# Mutating a minibinder against a Hymenobacter STAS/SEC14 protein

The target was a STAS/SEC14 domain-containing protein from Hymenobacter.

Target sequence: MSTPTSALLLHNMAGQVIADPAGFLRLNWSTHARTFGETCAMFTTAAAALQRYGWERILVNQLSMRPFTPQEQQWISTVWLPYAVKESHYRFGAVVVASNLLTRLATSYITTSTPELPLRYRSFDREETAISWLLMQSS

Starting binder, 77 residues: FDEEDENLTEEERKEKLKRLKKQFKKEFEEAFEEFMKIEFPKYLSGKISFATFLAKLREFFQKHITMYLHLLRLYSR

Structure prediction before any mutation:
């Protein structure tokens, strides 16, 4: 018996947006240099997919990622996150990061810049623990 | 910031901050070396002006200062 497979929603130089049959999106960031527009496409695709599927959960893989630029950080925190929470009902984010402190700080800075949003966002060093946490969350 | 932080004593938080400051310094030095390897040759070859190089350098330091202050706020209470 075959199992449901993931669906690729976007693939650009910034990475991939994948719908996981377990009911969450995967944002897998690549090692490649990217444009601001490619970053925005990843996030706008994710928000549209959350709304379309009625999902609340995103797993973000930043293990191979080039750190977000200041422009990306500002856009994510001031534009995308408020939109995704309010319009797409984004509630739970799990981020898989290496032990690289600068990357972890940049991610943390984004989420602490949006203090009024009903979003739970946590970083992990392993995908397995991130998925377990993400699936245990409930509104 | 980390799951364990909720359970740390004041002393444990202070010691963790010391370790994270050392890690930050190491990662900053590596990031600066990488920045210089990428951007300084562009200036030397004339692909960017000195003023453009200085603007990129200022942005680099501002970004990292912002991250360091964020680290301090996470653990310095």
């Amino acid at each position: 018996m075959s199992t449901p497979t993931s669906a690729l929603l976007l693939h650009n130089m910034a990475g991939q947006v994948i719908a996981d049959p377990a009911g969450f999106l995967r944002l897998n960031w690549s090692t490649h240099a990217r444009t601001f527009g490619e970053t925005c496409a990843m996030f706008t695709t994710a928000a549209a997919a959350l709304q379309r599927y009625g999902w609340e959960r995103i797993l973000v893989n930043q293990l191979s990622m080039r750190p977000f630029t200041p422009q990306e950080q500002q856009w994510i925190s001031t534009v995308w996150l408020p939109y995704a929470v309010k319009e797409s009902h984004y509630r739970f984010g799990a981020v898989v990061v290496a032990s690289n402190l600068l990357t972890r700080l940049a991610t943390s800075y984004i989420t602490t810049s949006t203090p009024e949003l009903p979003l739970r966002y946590r970083s992990f060093d392993r995908e397995e623990t991130a998925i377990s946490w993400l699936l245990m969350q409930s509104s | 910031f980390d799951e364990e932080d909720e359970n740390l004593t004041e002393e444990e938080r202070k010691e963790k901050l010391k370790r994270l400051k050392k890690q930050f310094k190491k990662e900053f030095e590596e990031a600066f070396e990488e920045f210089m390897k990428i951007e300084f040759p562009k200036y030397l070859s004339g692909k960017i002006s000195f003023a453009t190089f200085l603007a990129k350098l200022r942005e680099f330091f501002q970004k990292h200062i912002t991250m360091y202050l964020h680290l301090l706020r996470l653990y310095s209470r």

Every structure and outcome here reflects a computer prediction, and none was measured in a lab.

## The binder's N-terminus and third helix

Carrying Asp2Glu and Ile65Lys, the binder was predicted to bind like the starting design. The longer glutamate kept the salt bridge to target Arg104 and also leaned against it, while position 65 made no steady contact either way. Binder Gln23 lost a hydrogen bond to the backbone of target Ser99. Neither mutation was kept.

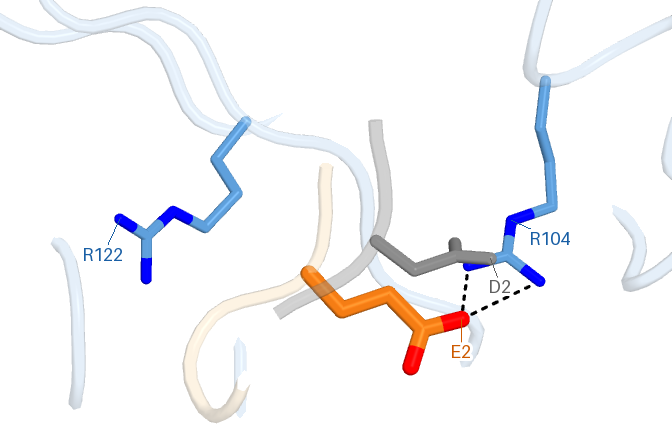
Asp2Glu near target Arg104 and Arg122, with the old side chain gray, the new one orange and target residues blue. Throughout, dashed lines are the polar contacts of just the one model drawn; the text follows the consensus of the predictions, so the two can differ.

His70Ser with Leu71Ile appeared to impair predicted binding severely, and the candidate could not be placed reliably on the target. His70 had lain against target Leu105, Ser108, Tyr109 and Thr112, hydrogen bonding to Ser108 and the Tyr109 backbone, while Leu71 touched Leu105. Serine was probably too small for that surface, though isoleucine may have contributed.

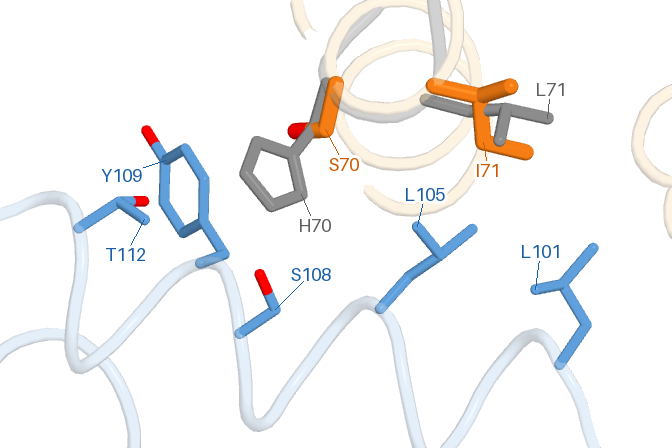
His70Ser and Leu71Ile overlaid on the earlier pose, near target Leu105, Ser108, Tyr109 and Thr112.

Given Glu59Ala and His70Leu, the binder was expected to bind no differently. Leucine covered the same four target residues without histidine's hydrogen bonds, and position 59 stayed out of contact. This suggested that filling the space at 70 mattered more than polar bonding.

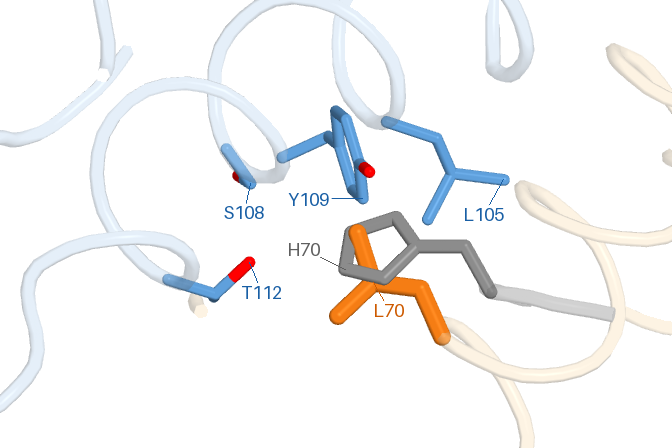
His70Leu with target Leu105, Ser108, Tyr109 and Thr112.

The computed verdict on Lys63Arg with Leu71Met was essentially unchanged binding. Arginine reached target Pro70, where lysine had made no steady contact, and flexible, nonpolar methionine took over leucine's contact with target Leu105. Binder Glu27 lost its hydrogen bond to target Asn100. The starting design remained the best design so far.

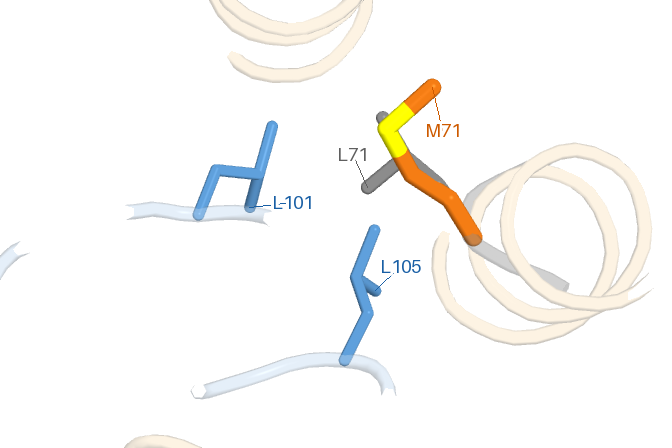
Leu71Met beside target Leu101 and Leu105.

## Around target Asn100, Leu101 and Leu102

The Phe24Trp and Glu27Pro form was predicted to grip far less tightly, with no dependable pose. Phe24 had nestled against target Leu101, Leu102 and Leu105. Glu27 had hydrogen bonded to target Asn100 and the backbones of Leu101 and Leu102, a good setting for a carboxylate, which can accept bonds from backbone amides. Proline cannot replace those bonds and strains helices, and tryptophan may have crowded the leucines.

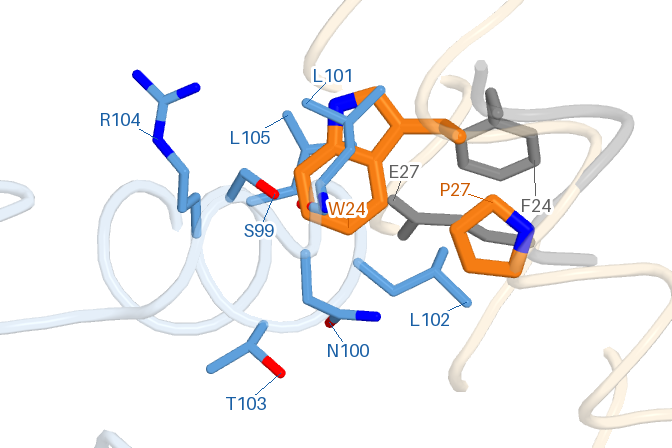
Phe24Trp and Glu27Pro overlaid on the earlier pose, along target Ser99 to Leu105.

Carrying Leu20Trp and Glu27Asn, the binder was predicted to bind worse than the best design so far, and its placement was uncertain. Asparagine, shorter and uncharged, may have missed glutamate's partners. Tryptophan could equally have been too bulky where Leu20 met target Leu101.

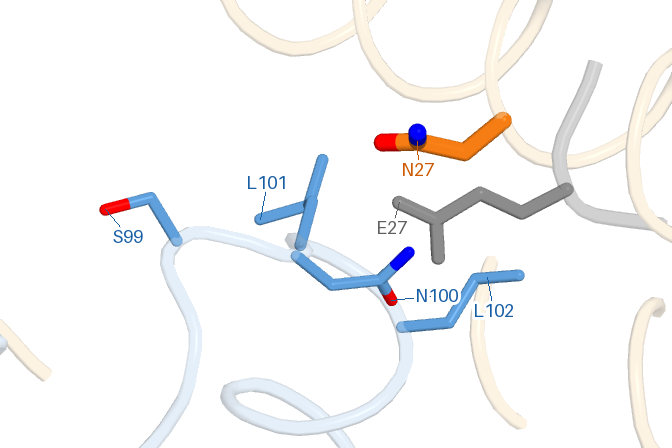
Glu27Asn near target Ser99, Asn100, Leu101 and Leu102.

Leu20Ile with Leu71Phe appeared to weaken modelled binding greatly, again leaving no trustworthy pose. The original leucines had touched target Leu101 and Leu105, respectively. Both replacements were still hydrophobic, so shape was a plausible problem, but the blame could not be divided.

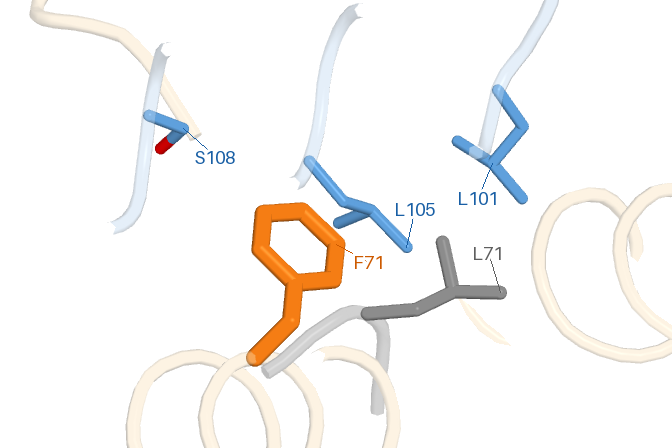
Leu71Phe near target Leu101, Leu105 and Ser108.

## Both sides of target Leu102

Given Pro41Gly and Lys63Trp, the binder was expected to bind far better. Where lysine had no steady partner, tryptophan rested against target Pro70 and Leu102 and hydrogen bonded to Gln73. Its broad ring suits nonpolar surfaces and also carries an NH donor. Position 41 stayed out of contact, so tryptophan was the likelier cause, although glycine may have affected the second helix. This became the best design so far, and the next candidates carried both mutations.

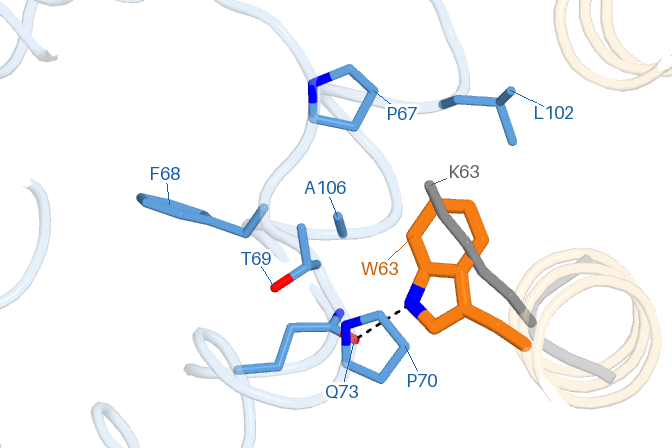
Lys63Trp with target Pro70, Gln73, Leu102 and Ala106.

The predicted verdict on Glu27Leu with Leu71Ile was sharply reduced binding. Leu27 still touched target Leu101 and Leu102 but made none of glutamate's hydrogen bonds, while Ile71 kept the target Leu105 contact. Binder Phe1 and Gln23 left target Leu101, and Gln23 lost its Ser99 bond, although binder Glu3 reached target Arg122. The missing polar anchor seemed the more probable explanation.

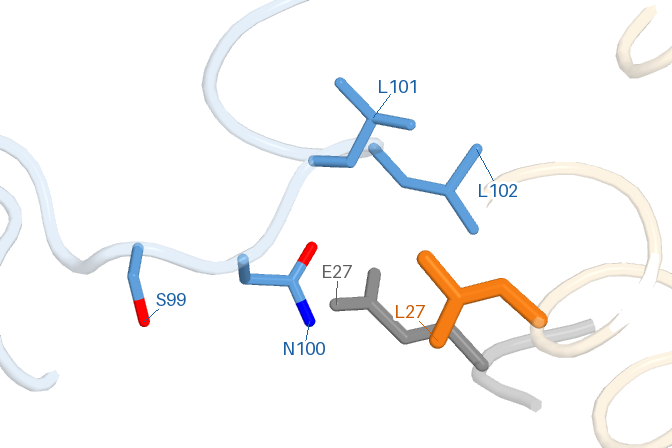
Glu27Leu with target Ser99, Asn100, Leu101 and Leu102.

The Glu3Val and Trp63Ile form gripped much less tightly in the prediction. Valine preserved the contact that Glu3 now made with target Phe124, but isoleucine lost all of tryptophan's contacts. Being hydrophobic was apparently not enough at 63 without the ring's reach.

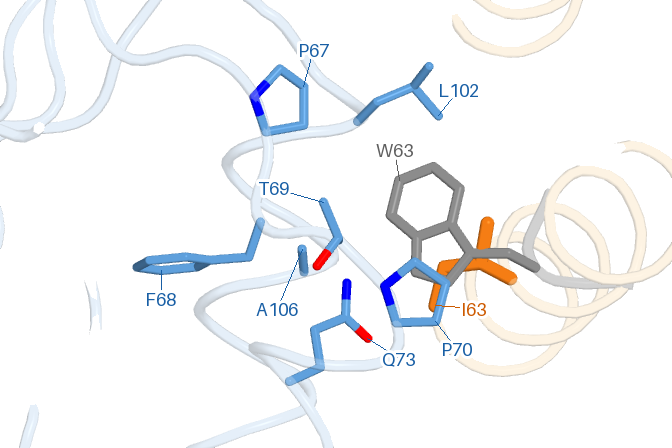
Trp63Ile near target Pro70, Gln73, Leu102 and Ala106.

## Along the target helix from Arg104 to Thr112

Carrying Asp2Met and Met67Lys, the binder was predicted to bind far worse. Met2 exchanged the salt bridge with target Arg104 for contact with Ser123. Lys67 kept target Leu105 and Ala106 but lost Tyr109, bringing a charge into a largely nonpolar patch. Binder Trp63 shifted from target Gln73 and Leu102 to Tyr109, and His70 left Leu105. Either mutation could have unsettled the interface.

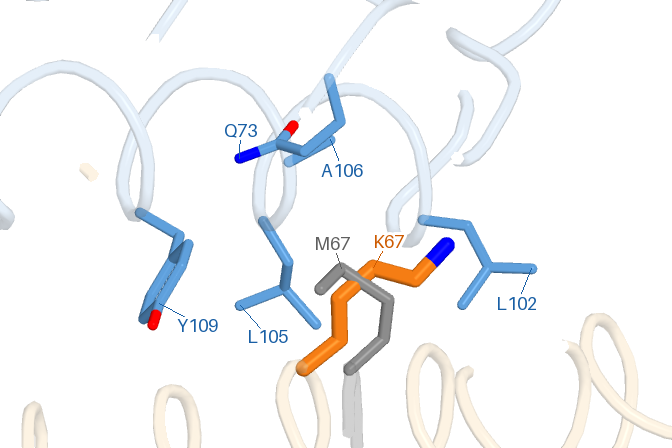
Met67Lys with target Gln73, Leu102, Leu105, Ala106 and Tyr109.

Glu3Leu with Met67Ser appeared to cut predicted binding heavily. Serine only grazed target Leu105, where methionine had covered Leu105, Ala106 and Tyr109. Leu3 moved from target Phe124 to Arg104 and Leu105, while binder Asp2 lost its salt bridge and Phe1 lost target Leu105 and Ser108. Both a gap at 67 and a rearranged N-terminus were plausible causes.

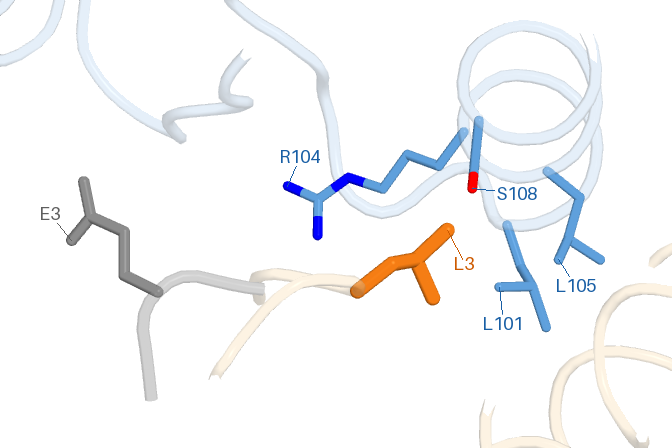
Glu3Leu near target Leu101, Arg104, Leu105 and Ser108, with the old binder overlaid on the new pose.

Given Phe24Val and His70Ser, the binder was expected to bind much more weakly. Valine retained only Leu101 of the three target leucines, and serine merely brushed target Leu105 and Tyr109, without hydrogen bonds. Binder Met67 picked up target Leu102, but shrinking two large side chains probably left too much surface uncovered.

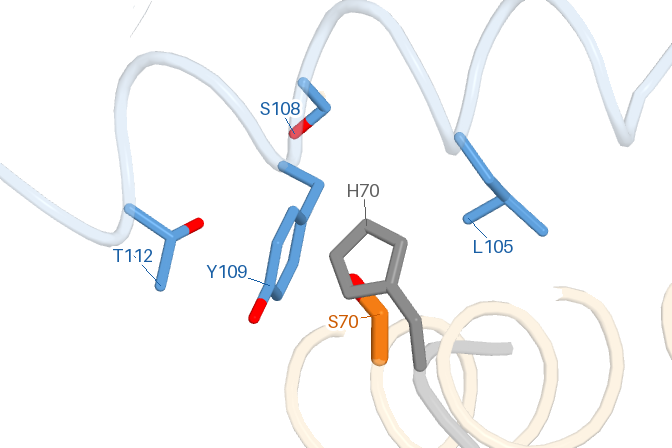
His70Ser with target Leu105, Ser108, Tyr109 and Thr112.

The modelled verdict on Leu71Pro with Leu74Phe was greatly reduced binding, with no reliable placement. Leu71 had contacted target Leu105, and Leu74 had only skimmed Leu105 and Ser108. Proline likely distorted the third helix, though the larger phenylalanine could not be cleared.

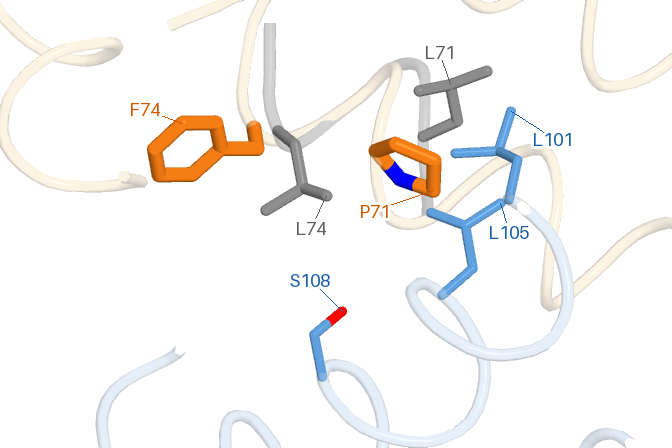
Leu71Pro and Leu74Phe overlaid on the earlier pose, near target Leu101, Leu105 and Ser108.

## The target loops bordering the site

The Glu27Val and Trp63His form was predicted to grip less tightly. Valine touched only target Leu102 and made no hydrogen bonds. Histidine's smaller ring kept target Pro70 but missed Leu102 and Gln73, and binder Leu20 came off target Leu101. Both mutations removed contacts, so both may have mattered.

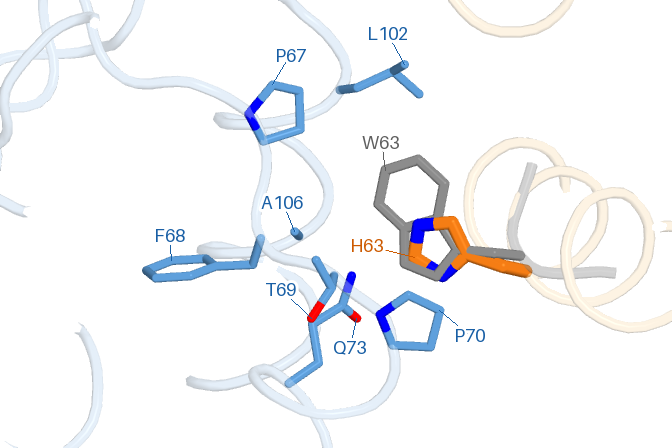
Trp63His with target Pro70, Gln73, Leu102 and Ala106.

Carrying Glu27Tyr and Glu34Gln, the binder was computed to bind far worse. Tyrosine lay against target Asn100, Leu101 and Leu102 without hydrogen bonding, and Gln34 lost a faint contact with target Arg66. Binder Gln23 lost target Ser99 and Leu101, and Trp63 lost Leu102. Bulk at 27 seemed a poor substitute for the carboxylate.

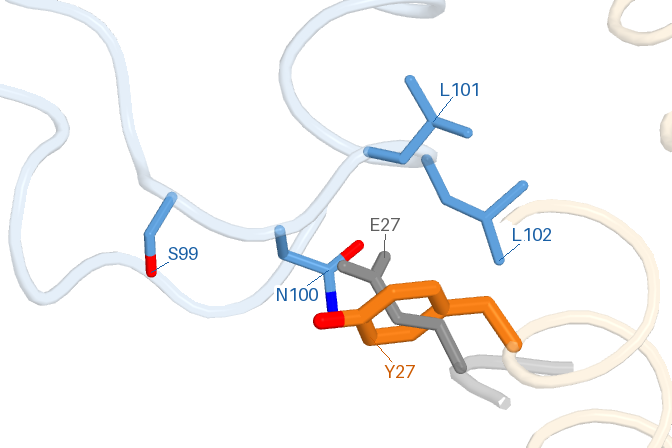
Glu27Tyr with target Ser99, Asn100, Leu101 and Leu102.

Glu3Pro with Lys42Ala appeared to improve predicted binding. Proline only brushed target Ser123, Phe124 and Asp125, where glutamate had rested on Phe124, and position 42 had no steady contact before or after. These contacts did not explain the gain. Proline may have stiffened the N-terminus, or alanine may have suited its helix. Both were kept.

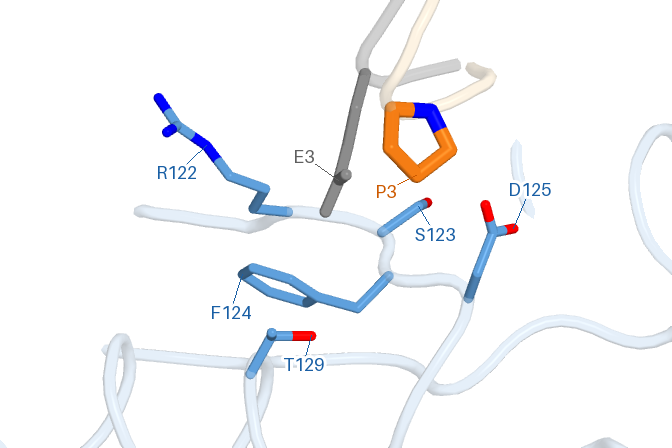
Glu3Pro near target Arg122, Ser123, Phe124 and Asp125.

## The resulting interface

That candidate was the overall best, carrying Glu3Pro, Pro41Gly, Lys42Ala and Lys63Trp. It was predicted to bind far better than the start, with a confidently modelled interface. Binder Trp63 now also touched target Ala106, and Glu34 formed a salt bridge with target Arg66.

Final binder: FDPEDENLTEEERKEKLKRLKKQFKKEFEEAFEEFMKIEFGAYLSGKISFATFLAKLREFFQWHITMYLHLLRLYSR

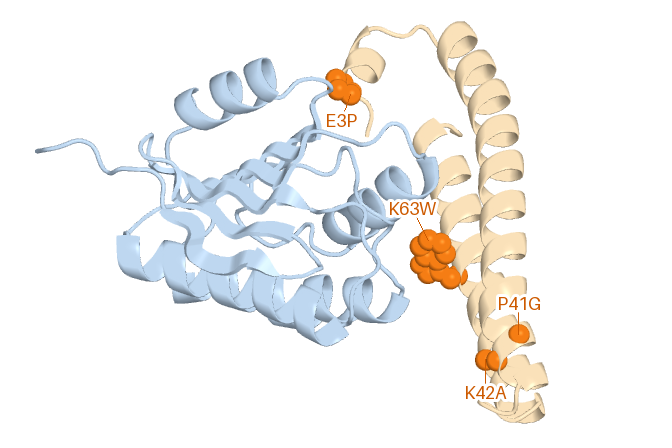
The final complex, with the target pale blue, the binder pale orange and side chains that differ from the start as orange spheres.

Because mutations came in pairs, preferences at single positions remained inferences. The predictions favored covering target Leu101, Leu102, Leu105 and Tyr109 with well-fitted nonpolar side chains: binder Phe1, Leu20, Phe24, Met67 and Leu71, with methionine tolerated at 71. Position 70 seemed to need histidine or leucine's bulk. At 63 they favored tryptophan, spanning target Pro70 and Leu102 while bonding to Gln73.

They also favored Glu27 against target Asn100 and the neighboring backbone, since every candidate replacing it fared worse, and an acid at 2 facing target Arg104. They argued against small side chains at 24, 67 and 70, lysine at 67, isoleucine or histidine in place of Trp63, and proline at the helical contact positions 27 and 71.